The target is a VapC family toxin from Nocardia, part of a type II toxin-antitoxin system; the sequence may cover just one domain. Its binding site is formed mostly by helices and neighboring loops, and the binder is a nanobody.

Target: MSFLLDTNIVSELRKSEDRRDRNVDRWARDLSPSDTYLSVITLLELRAGIENKRRCDPAQARALDHWLNDGVLPTYAGRVLDIDQRVAEIAARLHVPHRRPAHDALIAATATAYGLTLATRNAADFRPMGITFVNPWEEN

Starting nanobody: QVQLQESGGGLVQPGGSLRLSCAASGTIDGFWAAGWYRQAPGKERELVASIFILAPAKYAESVEGRFTISRDNVKNTLYLQMNSLKPEDTAMYYCRDEGSNSWGQGTQVTVSS

Co-folded model of the target and the binder:
Amino acid sequence: MSFLLDTNIVSELRKSEDRRDRNVDRWARDLSPSDTYLSVITLLELRAGIENKRRCDPAQARALDHWLNDGVLPTYAGRVLDIDQRVAEIAARLHVPHRRPAHDALIAATATAYGLTLATRNAADFRPMGITFVNPWEEN
Amino acid sequence: QVQLQESGGGLVQPGGSLRLSCAASGTIDGFWAAGWYRQAPGKERELVASIFILAPAKYAESVEGRFTISRDNVKNTLYLQMNSLKPEDTAMYYCRDEGSNSWGQGTQVTVSS
């Protein structure tokens, strides 16, 4: 089974063992790295978060830069999925009948276009979109 | 089926360096959750260094600052760079891949003059 990892999953997986949610830790240990993907929107969100952190804690921002550039991006070389025309058209349909948060619609559309299961903490935001998702924070 | 093979052990003088390698065969796509363990004669096997997904590497207190774990996703190889070696680092060193629950057969590191 292949997963699209939402930003909150990636952020949780960075945490040390004593700070990481126990259910997420167990779920992640069973993953195959080659079966996990990122959206370019997740990369956008990570970069934006680092830039915001830089305003108040430059040392932590530098650590996050190293983590993203030397850890995340090499791990996901070739597995960061773009927003192309098909993704955009699927996302457009998700805004009807109810307008959705833009990033969430693009992430959901990416998962749909590539046949991936979305891994996210925000089940409530994605449930109305009718996509396949898992919330690793919840017990099975 | 995943098989792990360690290499790079040997005899080294105190203060010296060694680089251990753990090569994987089979379906490992880079070491996702993995580590190096060691076992000295008469002692239990202990964690030396580990990586977990996207978390920073974790080290035993006795080796922090001297050892560095790393991985090469293209080569499916896990590394342990060991610097400033001490006689108490003498042990059989094993790699482990948690996803497959696989262990290597070990490589001997001996630090003595």

Residues are numbered sequentially along each chain, not by an antibody scheme. All structures and binding changes here are computed, and none is confirmed by measurement. Each round mutates the best design so far, the parent sequence.

## Round 1: D29L+W32Q+F52E

In the binder's CDR1, D29 hydrogen-bonds to target S34, while W32 touches P33 and bonds to the A28 backbone. In CDR2, F52 rests against target R20, D25, A28 and R29.

The predicted effect of D29L+W32Q+F52E on affinity is strongly detrimental. No reliable binding pose emerges, perhaps because two aromatic rings and a hydrogen-bonding side chain go at once.

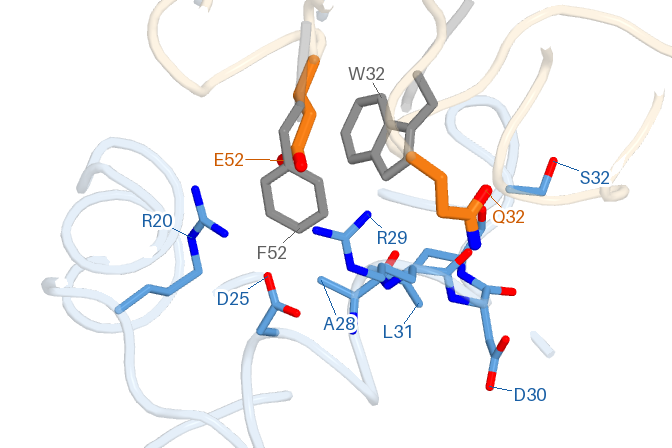
W32Q and F52E, overlaid on the parent's pose near target R20, A28 and R29, with old side chains gray, new ones orange and target residues blue. Dashes in these pictures mark polar contacts in a single prediction; the text goes by what most predictions agree on, which may be fewer bonds.

## Round 2: L54P+E98D

Binder L54 contacts target L13 and V72, and its backbone bonds to W67. E98, in CDR3, forms a salt bridge with target R29.

Modeling suggests that with L54P+E98D the binder loses much of its affinity. Its placement becomes uncertain. Proline may distort the loop, and the shorter aspartate may not reach R29.

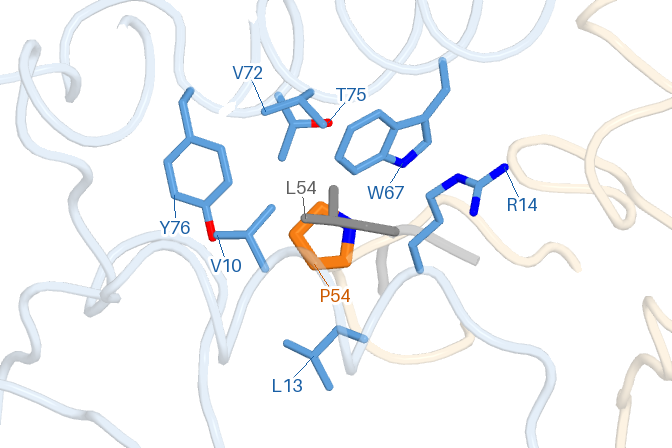
L54P beside target L13, W67 and V72.

## Round 3: D29Q+I53W

Binder D29 bonds to target S34, and I53, in CDR2, touches target L13 and A28.

Where D29Q+I53W is made, predicted affinity climbs, and this becomes the parent sequence. Q29 bonds to both S32 and S34. W53 keeps the old contacts, reaches L31, P33 and T36, and bonds to the A28 backbone in place of binder W32. The larger ring probably fills this mostly nonpolar patch better, though Q29 may also contribute.

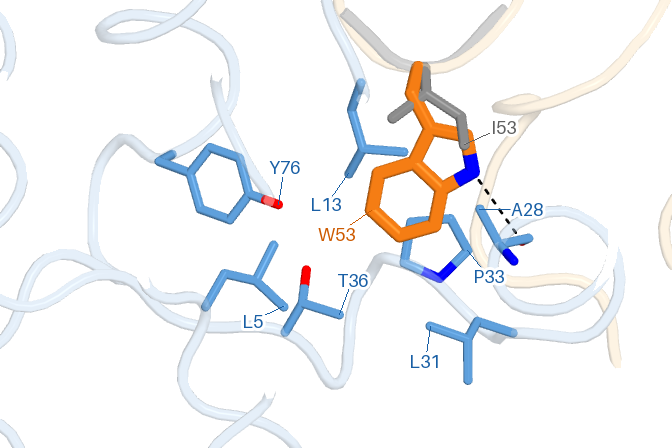
I53W among target L13, A28, L31, P33 and T36.

## Round 4: F52G+L54M

Binder F52 covers target L13, R20, D25, A28 and R29. L54 now lies against target W67, V72 and T75.

Modeled together, F52G+L54M appears to impair binding severely. The complex cannot be placed with confidence. Methionine is still hydrophobic, so losing the ring is the likelier cause, but the two are not tested apart.

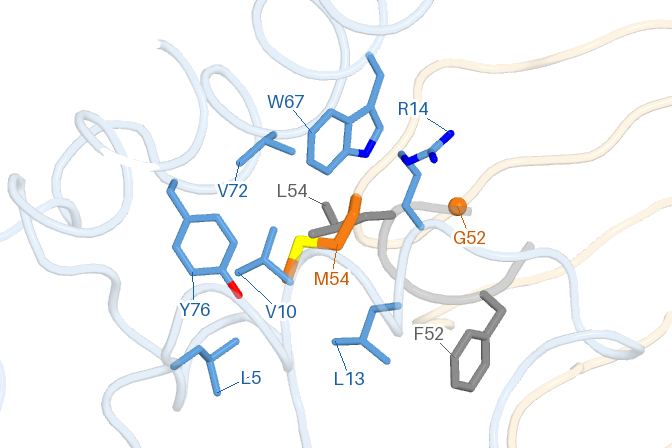
L54M and F52G, with target V10, L13, W67 and V72.

## Round 5: L54Q+E98M

Binder L54 has those same neighbors, plus backbone bonds to target L13 and W67. E98 pairs with target R29.

The computed effect of L54Q+E98M on affinity is very unfavorable, with no dependable pose. Glutamine brings a polar group to a greasy surface, and methionine cannot form a salt bridge; either could be responsible.

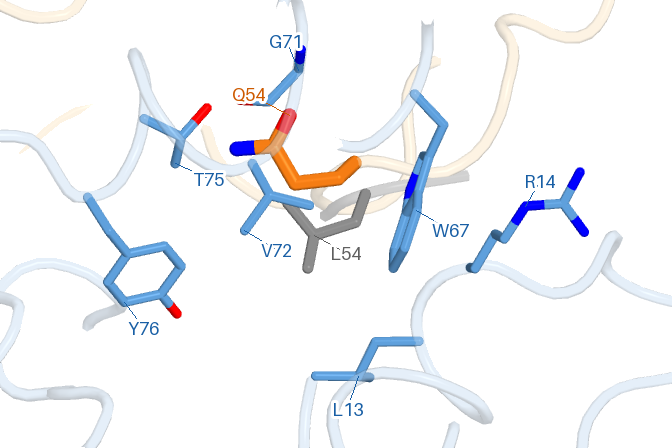
L54Q overlaid on the parent's pose, near target L13, W67, V72 and T75.

## Round 6: W53E+E98D

Binder W53 spans target L13, A28, L31, P33 and T36, while E98 holds its salt bridge to R29.

Modeling suggests a large loss of affinity upon W53E+E98D. No convincing complex forms. Burying a charge among W53's neighbors would probably be costly, and the shorter acid at 98 may add to that.

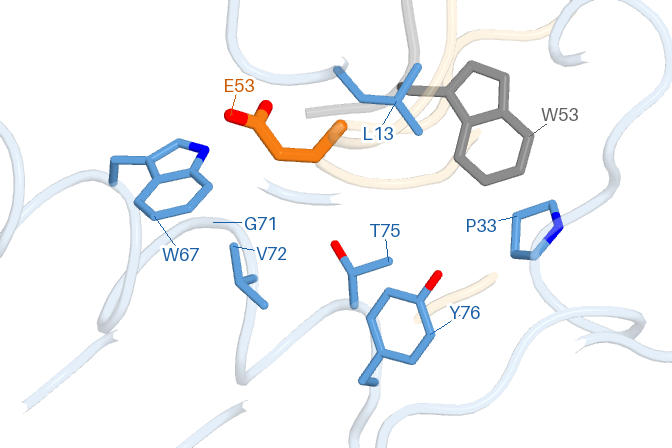
W53E, shown with target L13, P33, W67 and Y76.

## Round 7: W32Y+W53F

Binder W32 touches target P33 and T75, and W53 occupies the patch between L13 and P33.

With W32Y+W53F, expected affinity falls steeply and the pose is unresolved. Aromatic character alone seems insufficient. Since isoleucine at 53 gives a defined complex in the starting design, size there cannot be the whole explanation; ring shape or the loss of W32 may matter.

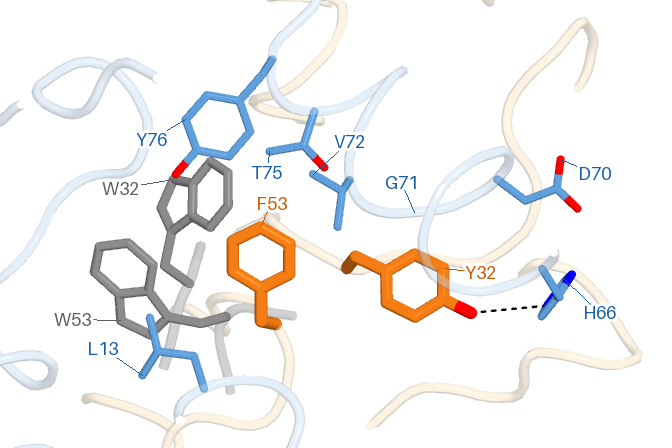
W53F and W32Y, with target L13, V72, T75 and Y76.

## Round 8: Q29D+F52W+G99K

Binder Q29 bonds to target S32 and S34, F52 sits against L13, R20, D25, A28 and R29, and G99 in CDR3 only grazes R29.

In the model, Q29D+F52W+G99K appears to enhance binding greatly, and all three mutations are carried forward. D29 keeps both serine bonds, W52 contacts L13, R20 and A28, and K99 bonds to the target's L31 backbone. W53 trades its A28 bond for one to Y76, and L54 gains contact with V10 and L13. CDR2 may be seating more snugly, but no single mutation can take the credit.

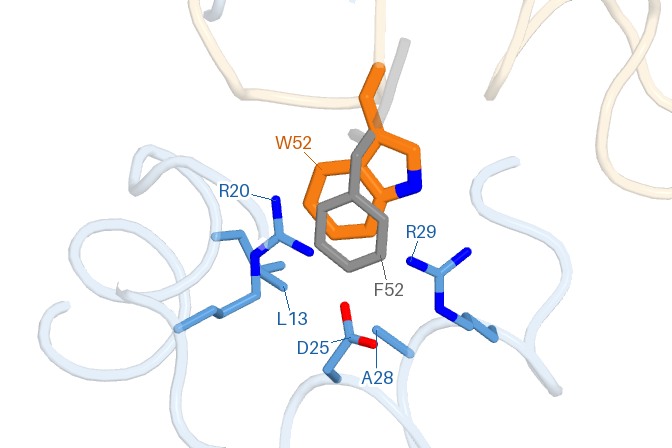
F52W beside target L13, R20 and A28.

## Round 9: W52F+A57P

Binder W52 touches target L13, R20 and A28; A57 makes no lasting contact.

No appreciable effect on affinity is expected from W52F+A57P, so the parent sequence stays. F52 contacts R20 and R29, binder E98 regains its salt bridge to R29, and P57 stays clear of the target. Either ring seems acceptable at 52.

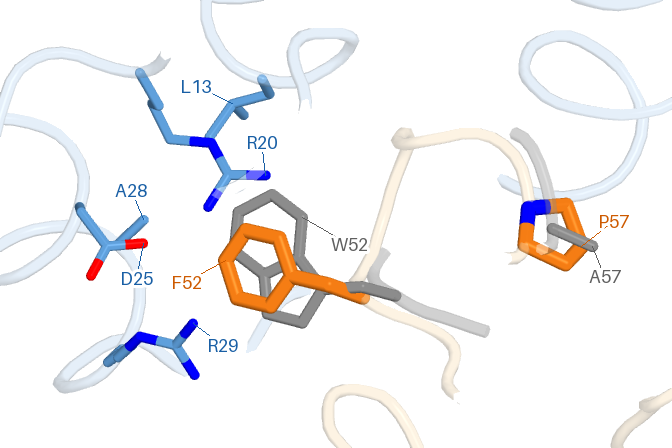
W52F and A57P, with target R20, A28 and R29.

## Round 10: W52F+A55P

Binder W52 again starts against target L13, R20 and A28. A55 makes a backbone-to-backbone hydrogen bond with L13.

Modeling suggests that W52F+A55P costs the binder a great deal of affinity. F52 touches L13, R20 and R29, while P55 contacts G71 and bonds through its backbone to W67. The bond from 55 to L13 disappears, as does W53's to Y76. Because W52F is tolerated in round 9, suspicion falls on P55, which has no backbone NH to donate.

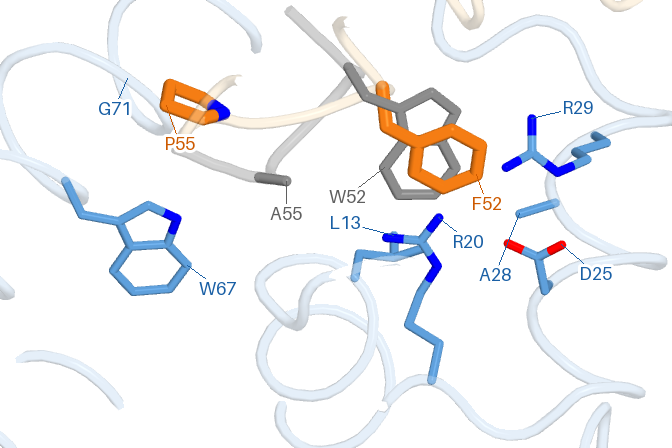
W52F and A55P, with target L13, R20, W67 and G71.

## Round 11: W52A+L54G+P56Y

Binder W52 lies against target L13, R20 and A28; L54 against V10, L13, V72, T75 and Y76; and P56 against R14.

Where W52A+L54G+P56Y is made, predicted affinity drops sharply. The model settles on no clear pose, plausibly because two hydrophobic side chains are stripped away and the loop loses a stiffening proline.

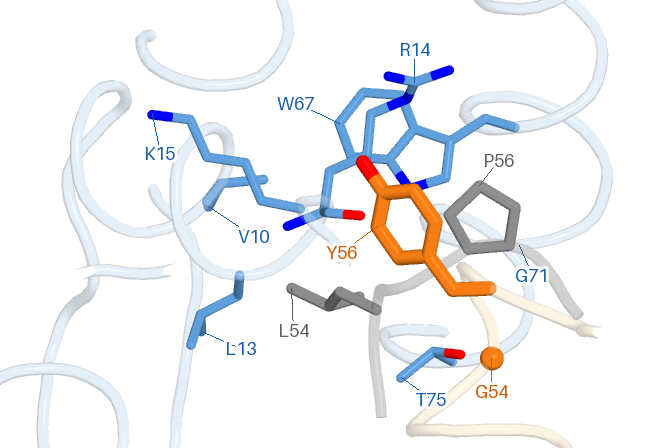
P56Y and L54G overlaid on the parent's pose, near target V10, L13, R14 and W67.

## Round 12: A55E+A57P

Binder A55 holds target L13 through its backbone, and A57 has no steady partner.

As modeled, A55E+A57P appears to improve binding, giving a new parent sequence. E55 keeps the backbone bond, touches K15 and S16, and forms a salt bridge with R20. P57 still makes no steady contact. An acid suits this basic edge of the site and is the likelier source of the gain, though proline could help shape the loop.

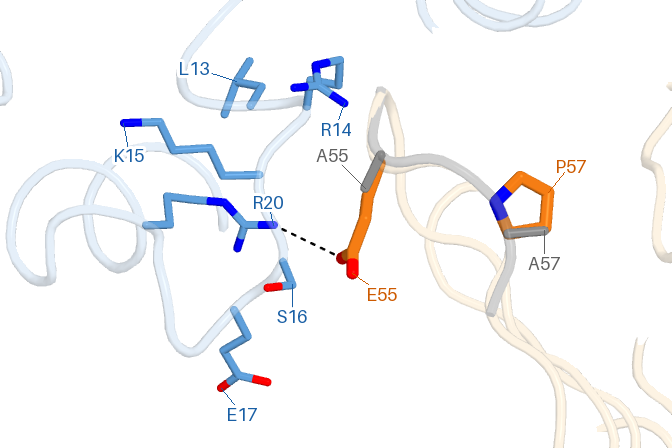
A55E and A57P, with target L13, K15, S16 and R20.

## Round 13: W52A+E55A

Binder W52 now contacts target L13, R20, A28 and R29, and E55 pairs with R20.

The predicted effect of W52A+E55A on affinity is heavily detrimental. A52 only brushes L13 and R20, and A55 keeps just the backbone bond. The drop exceeds round 12's gain, suggesting that the missing ring matters alongside the missing salt bridge.

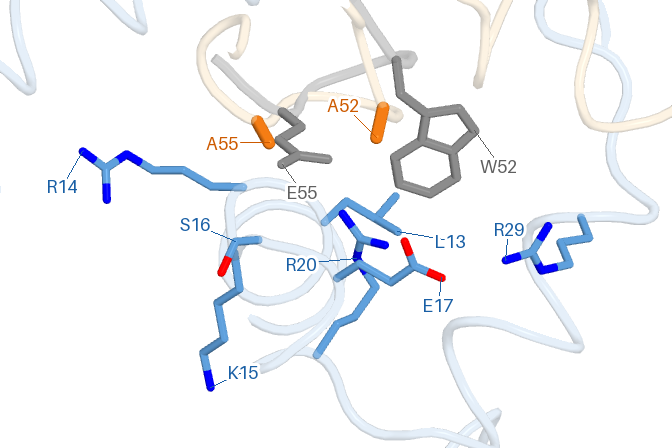
E55A and W52A, with target L13, K15, R20 and R29.

## Round 14: W32Y+W53F+L54R

Binder W32 touches target P33 and T75, W53 bonds to Y76, and L54 nestles among V10, L13, V72, T75 and Y76.

Modeling suggests that upon W32Y+W53F+L54R the binder loses affinity by a wide margin, leaving no trustworthy pose. Arginine looks ill-suited to these neighbors, but the other two mutations already give this outcome in round 7.

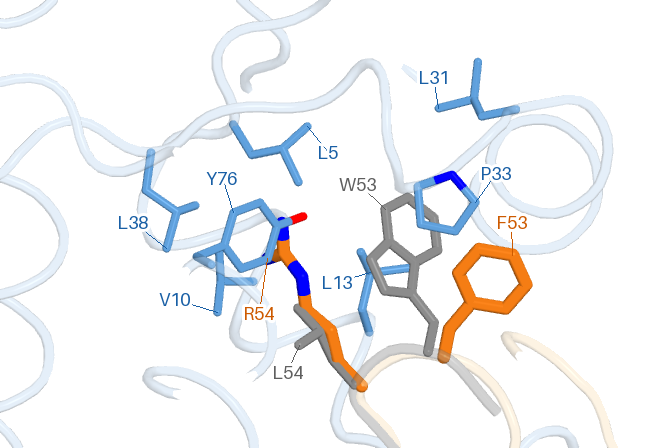
L54R and W53F overlaid on the parent's pose, near target V10, L13, L31 and Y76.

## Round 15: W53L+L54V

Binder W53 stretches from target L13 to P33 and T36, and L54 from V10 to T75.

With W53L+L54V, computed affinity slips a long way. L53 touches only L13 and loses the Y76 bond, while V54 no longer reaches V10 or T75. Both remain hydrophobic, so the likely problem is unfilled space.

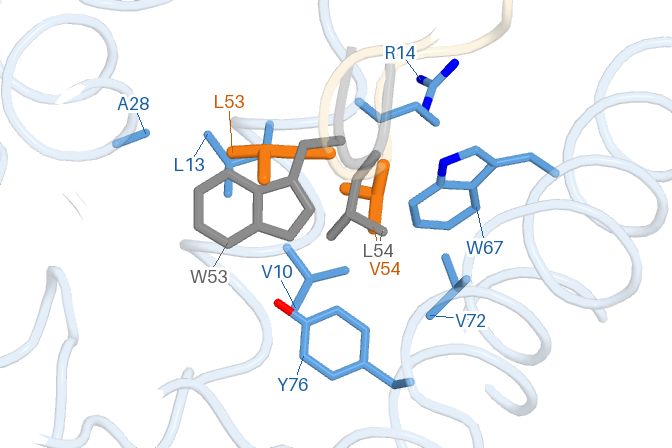
L54V and W53L, with target V10, L13, V72 and Y76.

## What this target wants

The best design comes from round 12. It carries F52W+I53W+A55E+A57P+G99K and is predicted to bind far better than the start, with a confidently modeled interface.

Final nanobody: QVQLQESGGGLVQPGGSLRLSCAASGTIDGFWAAGWYRQAPGKERELVASIWWLEPPKYAESVEGRFTISRDNVKNTLYLQMNSLKPEDTAMYYCRDEKSNSWGQGTQVTVSS

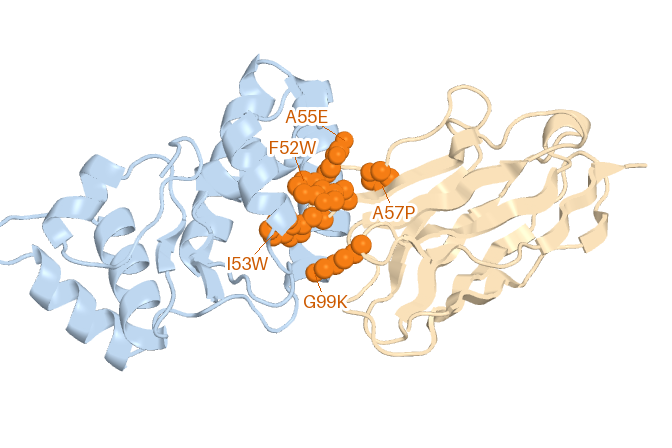
The final complex, with the target pale blue, the binder pale orange and side chains that differ from the start as orange spheres.

The predictions favor an interface carried by CDR2 around target L13. They favor an aromatic ring at binder position 52 against R20 and A28, tryptophan at 53 reaching P33 and Y76, and leucine at 54 between V10 and V72. Position 55 does best with glutamate, which pairs with R20 while keeping the backbone bond to L13.

At the edges, binder W32 covers target P33 and T75, aspartate or glutamine at 29 bonds to S32 and S34, P56 meets R14 and W67, and framework R71 bonds to T75. Binder P57 and K99 have no steady contacts in the final model.

The predictions argue against small or charged side chains at 52 to 54, proline at 55, and replacing W32. Every round mutates several positions together, so these preferences remain inferences.